Biochemist: A leucine lies among the acidic side chains of this site, with loops from both antibody chains converging on it. The target is a winged helix-turn-helix transcriptional regulator from an Acidimicrobiaceae bacterium, and the binder is an antibody Fv.

The target sequence is: MSISTEPDISLVFADPLRREILDLLADEQLCTCHLVELTGAKQPTISHHLKVLKQFGIVESEAVGRNTYYRIVSSSLIDYANSLISLAKKASYSQKERLGCQ

The starting design is: VH: QVQLVQSGGEVKKPGASVKVSCKASGYTSTRYIISWVRQAPGQGLEWMGWIYLSRGHANYEQKFQGRVTMTTDTSTGTAYMELRSLTSDDTAVYYCARRPPGEGPPGAILLMGVWGQGTTVTVSS VL: DIQLTQSPDSLAVSLGERATINCKSSQSLYSEANKKNRLAWYQQKPGQPPKLLIYWASTRASGVPDRFSGSGSGTDFTLTISSLQAEDVAVYYCQQSYGLTLTFGGGTKVDIK

Predicted starting complex, target first:
């Protein structure tokens, strides 16, 4: 049995620091050094989380001068949010439906 | 709409400390920055530093290094600024401020779109 | 540290006339990453906290009247009130946030002539 190599985007949001990085990147594009300064977390930890976010397609990077800046890929977040909205709407419409039992 | 509500004014003697609180209403997240800004009577605005509420990590303006401590209580969404070793030069209105909430434009992480009402601290002998 | 110098320190302008306030930075505030100048303008009336008017040098904050405009790039910035109203009597401050530290200009007091 093979395990899917597709990223499970929901796991990205389980890590508290990774969520904080996303919130900070939602405000503006930042480099690793900015994220270290803002959060107080160690640079290798920030770099790891940025790598995970890139692997899931949630952030991109761009070289600007001597620095690498990260930005959120908003369509990735919107697509995930819409999938959750669809799930909620389905539950709301079928709230009183029950399969028979026994 | 987000409001920042600060603690009441205080009168202090030289050498004392003051601790001002700033609490956000209408928000559940603590993943944002609060800046502290003061204004002496008849003077301009002076930035003191910021704190990232979620992690309690602060950055202080050089002038205040060693005299200021900024802290958070994430369970209540409250930021605190404590200024020690007060002198008459510390008589001022102290403001907290944060970026506008919601879909505000990116590039605004330290933007001060929402301000507290101000806390007057008077230092007199 | 980035220093901001505002000029003039004060000015008096007739109602309906143009008011112009300058802010000069000791170094460029242009961010290549955002392609924006990281300069904001605030209005402060007596007894009130400051109010954000302009950010990124030229973008009006929500609810700010069209008569307020910002311009400039790099080190030289201007706030213009195209037709001064009575309620615009205030002190105006520029503020930079190029890095993760903030600096305010010294302020410009605007009065009616």

How do they meet?

Structural biologist: Every structure and binding change here is a computed prediction, not an experimental observation. Numbering runs sequentially along each chain. Your leucine is target Leu38, on a helix, against heavy-chain Trp50 and Ile109 and light-chain Leu100. Nearby, heavy-chain Arg31, Arg55 and Arg99 form salt bridges with target Asp23, Glu20 and Asp27, respectively, while light-chain Arg38 pairs with target Glu28.

Biochemist: Does heavy-chain A108L do anything to binding at all?

Structural biologist: Not really, it's predicted to be neutral. This CDR-H3 alanine only grazes target Asp27 and Glu28, and leucine merely brushes Glu28. The larger side chain apparently finds little to rest against, so alanine stays.

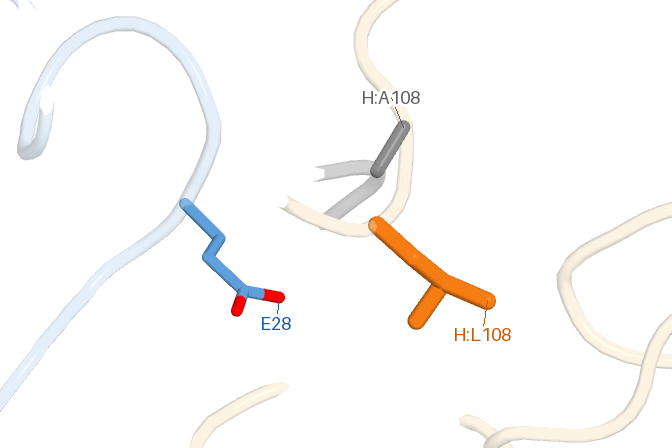
Heavy-chain A108L beside target Glu28, with the old side chain gray, the new one orange and the target blue. In every panel, a dashed line is a polar contact in that particular model; the text counts only contacts that most of the models share.

Biochemist: I'd welcome your opinion on whether heavy-chain I109K pushes affinity up or down.

Structural biologist: Neither direction, the prediction suggests. In CDR-H3, isoleucine lies against target Leu24, Asp27, Glu28 and Leu38. Lysine keeps the Leu38 contact and forms salt bridges with both acids, but gives up Leu24. Heavy-chain Tyr52 also loses its packing with target Glu20 and Thr39, as does heavy-chain Arg55 with target Leu17. The new charge pairs may simply offset those losses. Isoleucine stays.

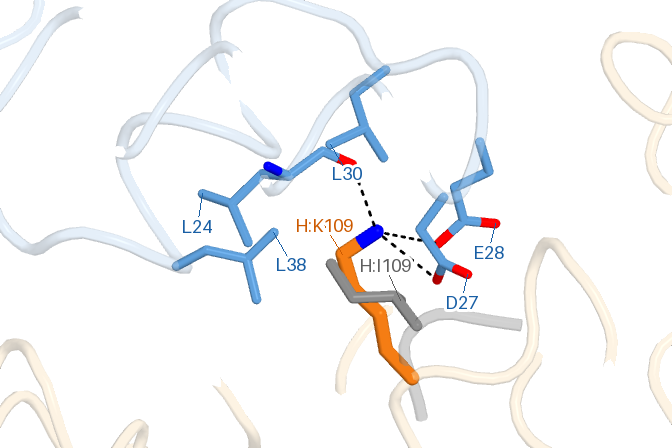
Heavy-chain I109K with target Leu24, Asp27, Glu28, Leu30 and Leu38.

Biochemist: Is the light-chain L100F variant worse at binding than the parent sequence, our best design so far?

Structural biologist: No, it's predicted to be better. This CDR-L3 leucine touches target His34, Glu37 and Leu38. Phenylalanine keeps His34 and Leu38, leaves Glu37, and reaches Glu28 and Leu30, so the broad ring plausibly covers this partly nonpolar patch more fully. Elsewhere, heavy-chain Pro106 meets target Asp27, and light-chain Asn34 settles against target Gln29 and hydrogen-bonds to its backbone. Heavy-chain Asn59 loses its hydrogen bond to target Glu37. L100F joins the parent sequence.

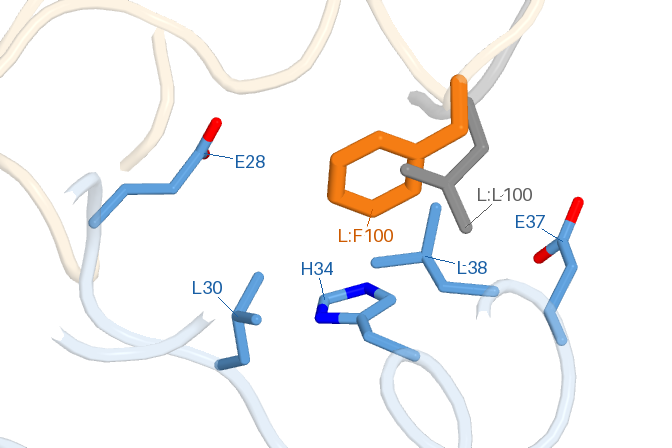
Light-chain L100F with target Glu28, Leu30, His34, Glu37 and Leu38.

Biochemist: If we make light-chain A33L, do we lose affinity?

Structural biologist: Yes, predicted affinity falls. Alanine in CDR-L1 rests against Val64 and Tyr69 on the target's strands, whereas leucine retains only Tyr69. Packing also disappears between light-chain Asn34 and target Gln29, and between light-chain Phe100 and target Glu28. I suspect the longer side chain nudges the loop out of place. We keep alanine.

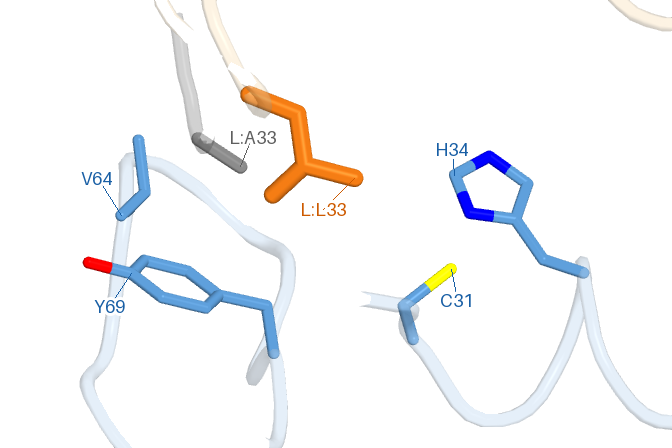
Light-chain A33L with target Cys31, His34, Val64 and Tyr69.

Biochemist: Does heavy-chain H57Y have any effect on binding?

Structural biologist: Yes, it's predicted to weaken it greatly. This CDR-H2 histidine hydrogen-bonds to the backbone of target Glu37 and lies against Thr39 and Gly40, where the helix ends. With tyrosine, the complex has no reliably predicted arrangement, so I can't describe new contacts. Perhaps the longer side chain cannot reproduce that backbone bond in the available space. Histidine stays.

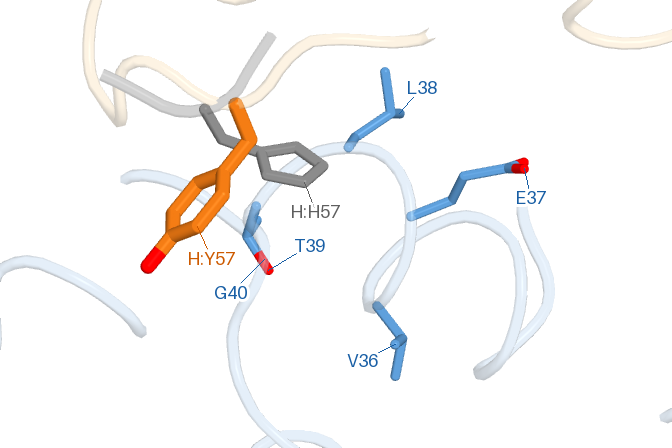
Heavy-chain H57Y with target Val36 through Gly40.

Biochemist: Which way does light-chain F100R push affinity?

Structural biologist: Sharply down, in the prediction. Phenylalanine contacts target Glu28, Leu30, His34 and Leu38, but the arginine variant's placement is too uncertain to read contacts from. Although there are acids nearby, putting a charge against those leucines probably costs more than it returns. Phenylalanine remains.

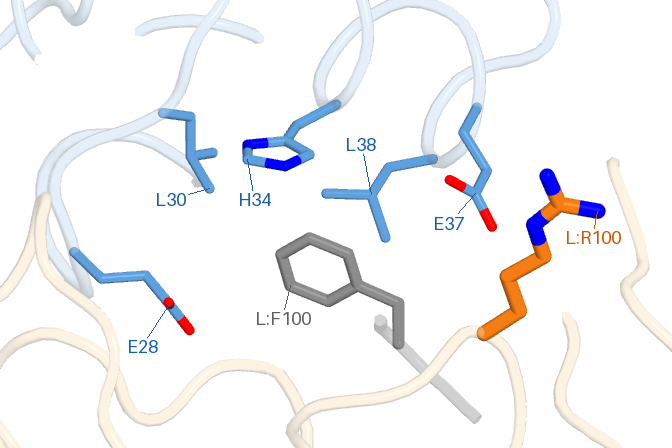
Light-chain F100R laid onto the parent's pose, with target Glu28, Leu30, His34, Glu37 and Leu38.

Biochemist: Is the light-chain A33F variant worse at binding than the parent sequence?

Structural biologist: Yes, it's predicted to be far worse. Phenylalanine touches target Val64 and Tyr69 just as alanine does, so the local contacts don't explain it. Farther away, heavy-chain Ile109 loses a backbone hydrogen bond to target Glu28, while heavy-chain Pro106 and light-chain Asn34 lose packing with target Asp27 and Gln29, respectively. In exchange, heavy-chain Gly107 gains a backbone bond with target Asp27, and light-chain Phe100 reaches target Glu37. Accommodating the ring may shift the wider interface unfavorably. Alanine stays.

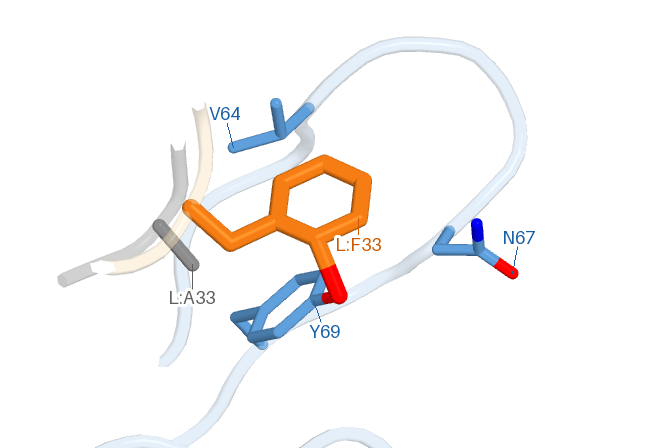
Light-chain A33F with target Val64, Asn67 and Tyr69.

Biochemist: If we make heavy-chain G107L, do we lose affinity?

Structural biologist: No, we're predicted to gain it. In the parent sequence, this CDR-H3 glycine only skims target Asp27, whereas leucine hydrogen-bonds to that residue through its own backbone. Heavy-chain Arg99 loses packing with target Asp27, and light-chain Phe100 with target Glu28. Since the new contact is a backbone one, leucine may help by restricting a loop that glycine leaves flexible. The substitution is carried forward.

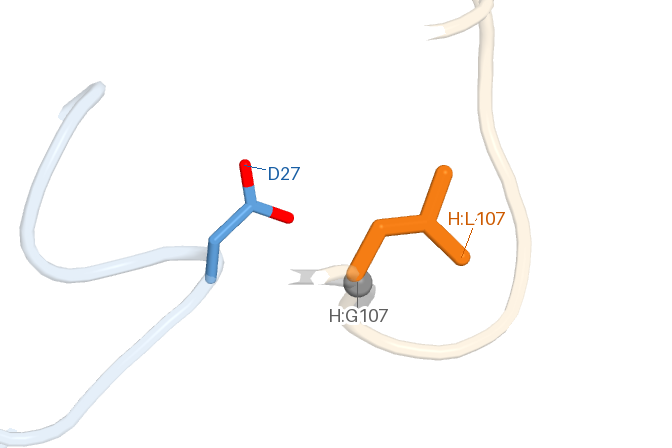
Heavy-chain G107L beside target Asp27.

Biochemist: Does heavy-chain N59H change binding at all?

Structural biologist: Not really, computed binding is about the same. By now this CDR-H2 asparagine has only a glancing contact with target Glu37, and histidine makes no consistent contact. There seems to be little to lose, and asparagine stays.

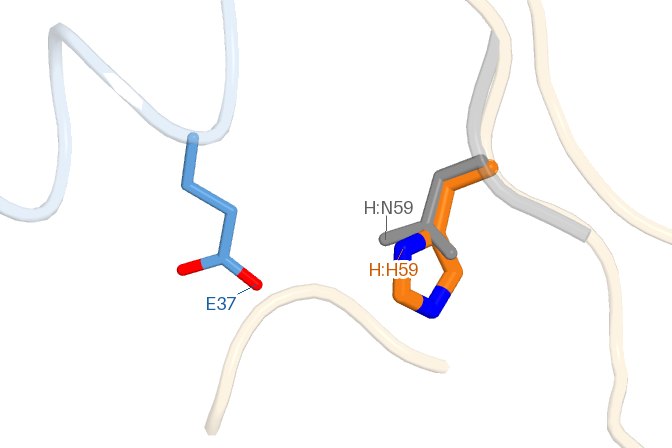
Heavy-chain N59H beside target Glu37.

Biochemist: Would you say heavy-chain I109R moves affinity up or down?

Structural biologist: Down, and the predicted drop is large. Isoleucine now nestles against target Leu24, Glu28 and Leu30, with its backbone hydrogen-bonded to Glu28. Arginine forms a salt bridge with Glu28 and touches Leu38, but gives up Leu24, Leu30 and the backbone bond. Light-chain Ala33, Trp56 and Phe100 also lose their respective contacts with target Val64, Glu28 and Leu30. Charge alone is an unlikely explanation, because lysine is tolerated in the starting design. Arginine's bulkier tip may fit poorly, or the current interface may be less accommodating. We keep isoleucine.

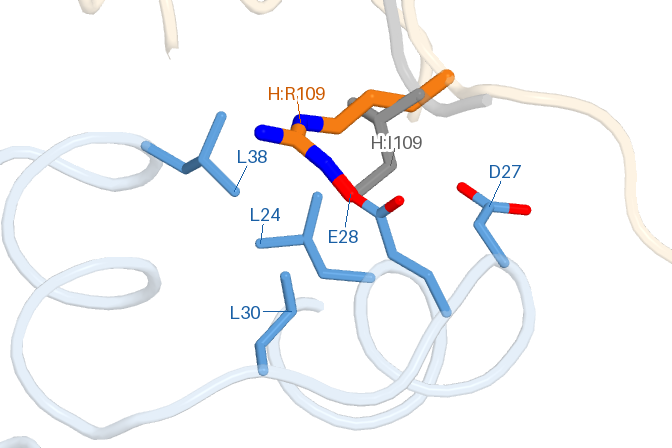
Heavy-chain I109R with target Leu24, Asp27, Glu28, Leu30 and Leu38.

Biochemist: Does the heavy-chain I33F variant bind less well than the parent sequence?

Structural biologist: No, it's expected to bind better. This CDR-H1 isoleucine scarcely reaches target Leu38, while phenylalanine sits against both Leu24 and Leu38. The ring likely fills a gap over the leucines and shields them from water. Heavy-chain Arg55 gains contact with target Ala41 but loses its salt bridge with target Glu20. I33F enters the parent sequence.

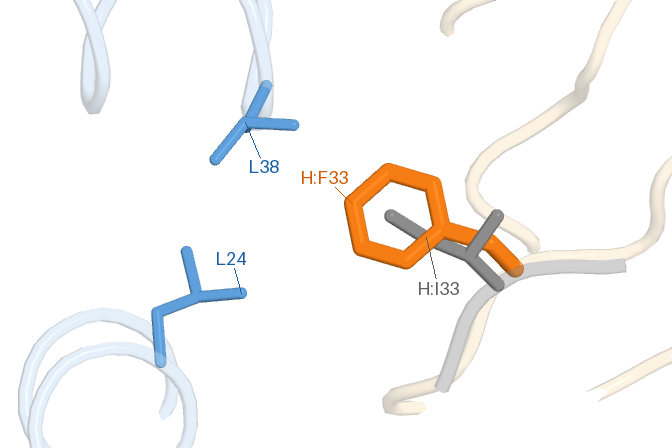
Heavy-chain I33F with target Leu24 and Leu38.

Biochemist: Does making heavy-chain A108N cost us affinity?

Structural biologist: No, predicted affinity is kept. Asparagine, like alanine, only brushes target Glu28. With leucine also making little difference here, this side chain probably contributes little to the interface. Alanine remains.

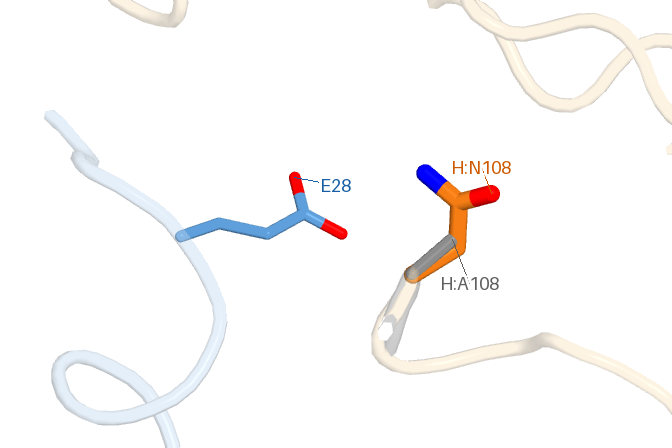
Heavy-chain A108N beside target Glu28.

Biochemist: Does light-chain N34K do anything to binding?

Structural biologist: Yes, it weakens modelled binding. This CDR-L1 asparagine lies against target Glu28 and Gln29 and hydrogen-bonds to the Gln29 backbone. Lysine loses all that and only grazes target Asp27, while light-chain Ala33 parts from target Val64. A short, well-placed amide seems to suit this target loop better than a long, charged side chain. Asparagine stays.

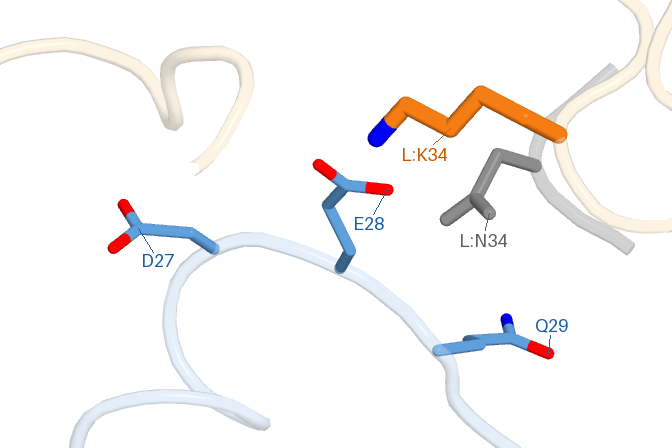
Light-chain N34K with target Asp27, Glu28 and Gln29.

Biochemist: Does light-chain A33V send affinity up or down?

Structural biologist: Neither, by the prediction. Valine keeps alanine's contacts with target Val64 and Tyr69 and adds Gln29, although light-chain Asn34 loses its own packing against that glutamine. Set beside leucine and phenylalanine in an earlier parent, this suggests room for only a little extra bulk. Alanine is retained.

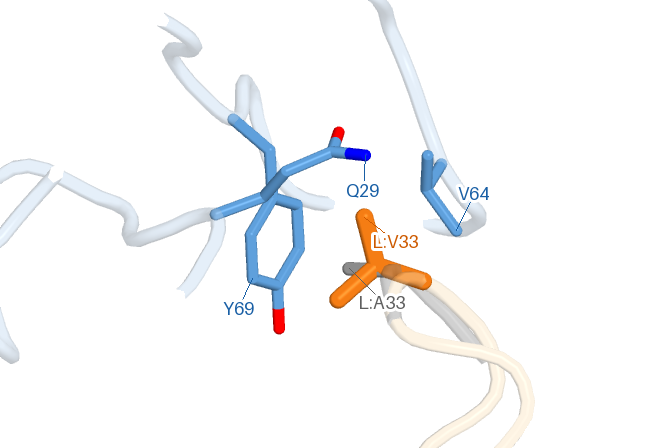
Light-chain A33V with target Gln29, Val64 and Tyr69.

Biochemist: Is the light-chain R38S variant a weaker binder than the parent sequence?

Structural biologist: No, they're predicted to be comparable. The CDR-L1 arginine forms a salt bridge with target Glu28, and serine has no lasting contact with the target. Light-chain Phe100 regains packing against that glutamate, which may compensate, or the bridge may scarcely repay the cost of drawing its charges out of water. Arginine stays.

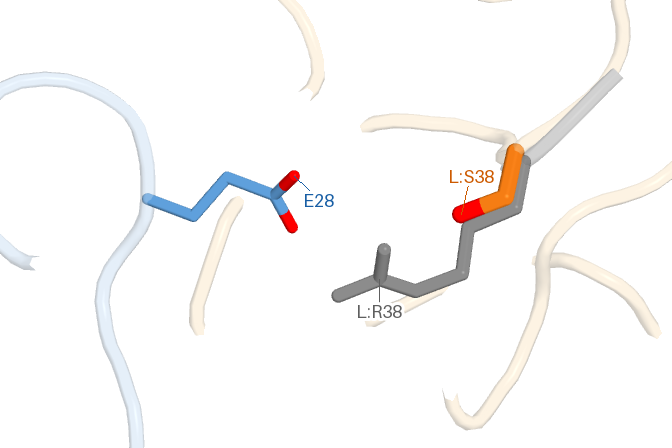
Light-chain R38S beside target Glu28.

Biochemist: Which design comes out best overall?

Structural biologist: The one combining heavy-chain I33F and G107L with light-chain L100F. It's predicted to bind far better than the starting design, and its interface is modelled with confidence.

Its sequence is: VH: QVQLVQSGGEVKKPGASVKVSCKASGYTSTRYFISWVRQAPGQGLEWMGWIYLSRGHANYEQKFQGRVTMTTDTSTGTAYMELRSLTSDDTAVYYCARRPPGEGPPLAILLMGVWGQGTTVTVSS VL: DIQLTQSPDSLAVSLGERATINCKSSQSLYSEANKKNRLAWYQQKPGQPPKLLIYWASTRASGVPDRFSGSGSGTDFTLTISSLQAEDVAVYYCQQSYGFTLTFGGGTKVDIK

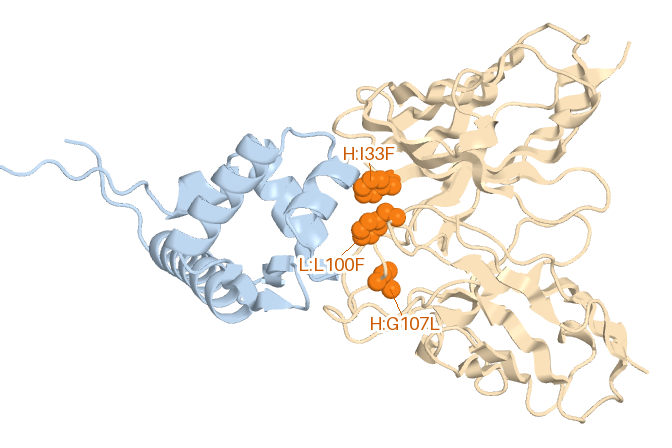
The whole final complex, with the target pale blue, the binder pale orange and side chains that differ from the start as orange spheres.

Biochemist: So what does this target want from a binder?

Structural biologist: The predictions favor nonpolar cover over target Leu24, Leu30 and Leu38, supplied by phenylalanines at heavy-chain 33 and light-chain 100, alongside heavy-chain Ile109. Around that core, they favor well-placed hydrogen bonds: heavy-chain His57 and light-chain Asn34 to the target's backbone, and the backbones of heavy-chain Leu107 and Ile109 to target Asp27 and Glu28. Light-chain 33 does best small, as alanine or valine. Heavy-chain Arg31, Trp50, Tyr52, Ser54, Arg55 and Arg99 also line the interface, though no variant tests them.

Biochemist: And what should a designer avoid?

Structural biologist: The predictions disfavor leucine or phenylalanine at light-chain 33, tyrosine at heavy-chain 57, arginine at heavy-chain 109 or light-chain 100, and lysine at light-chain 34. Heavy-chain 59 and 108 and light-chain 38 tolerate the substitutions tried. Acidic as the site is, no added lysine or arginine improves predicted binding. The predicted gains come with aromatic rings over the target's leucines and with leucine replacing glycine at heavy-chain 107.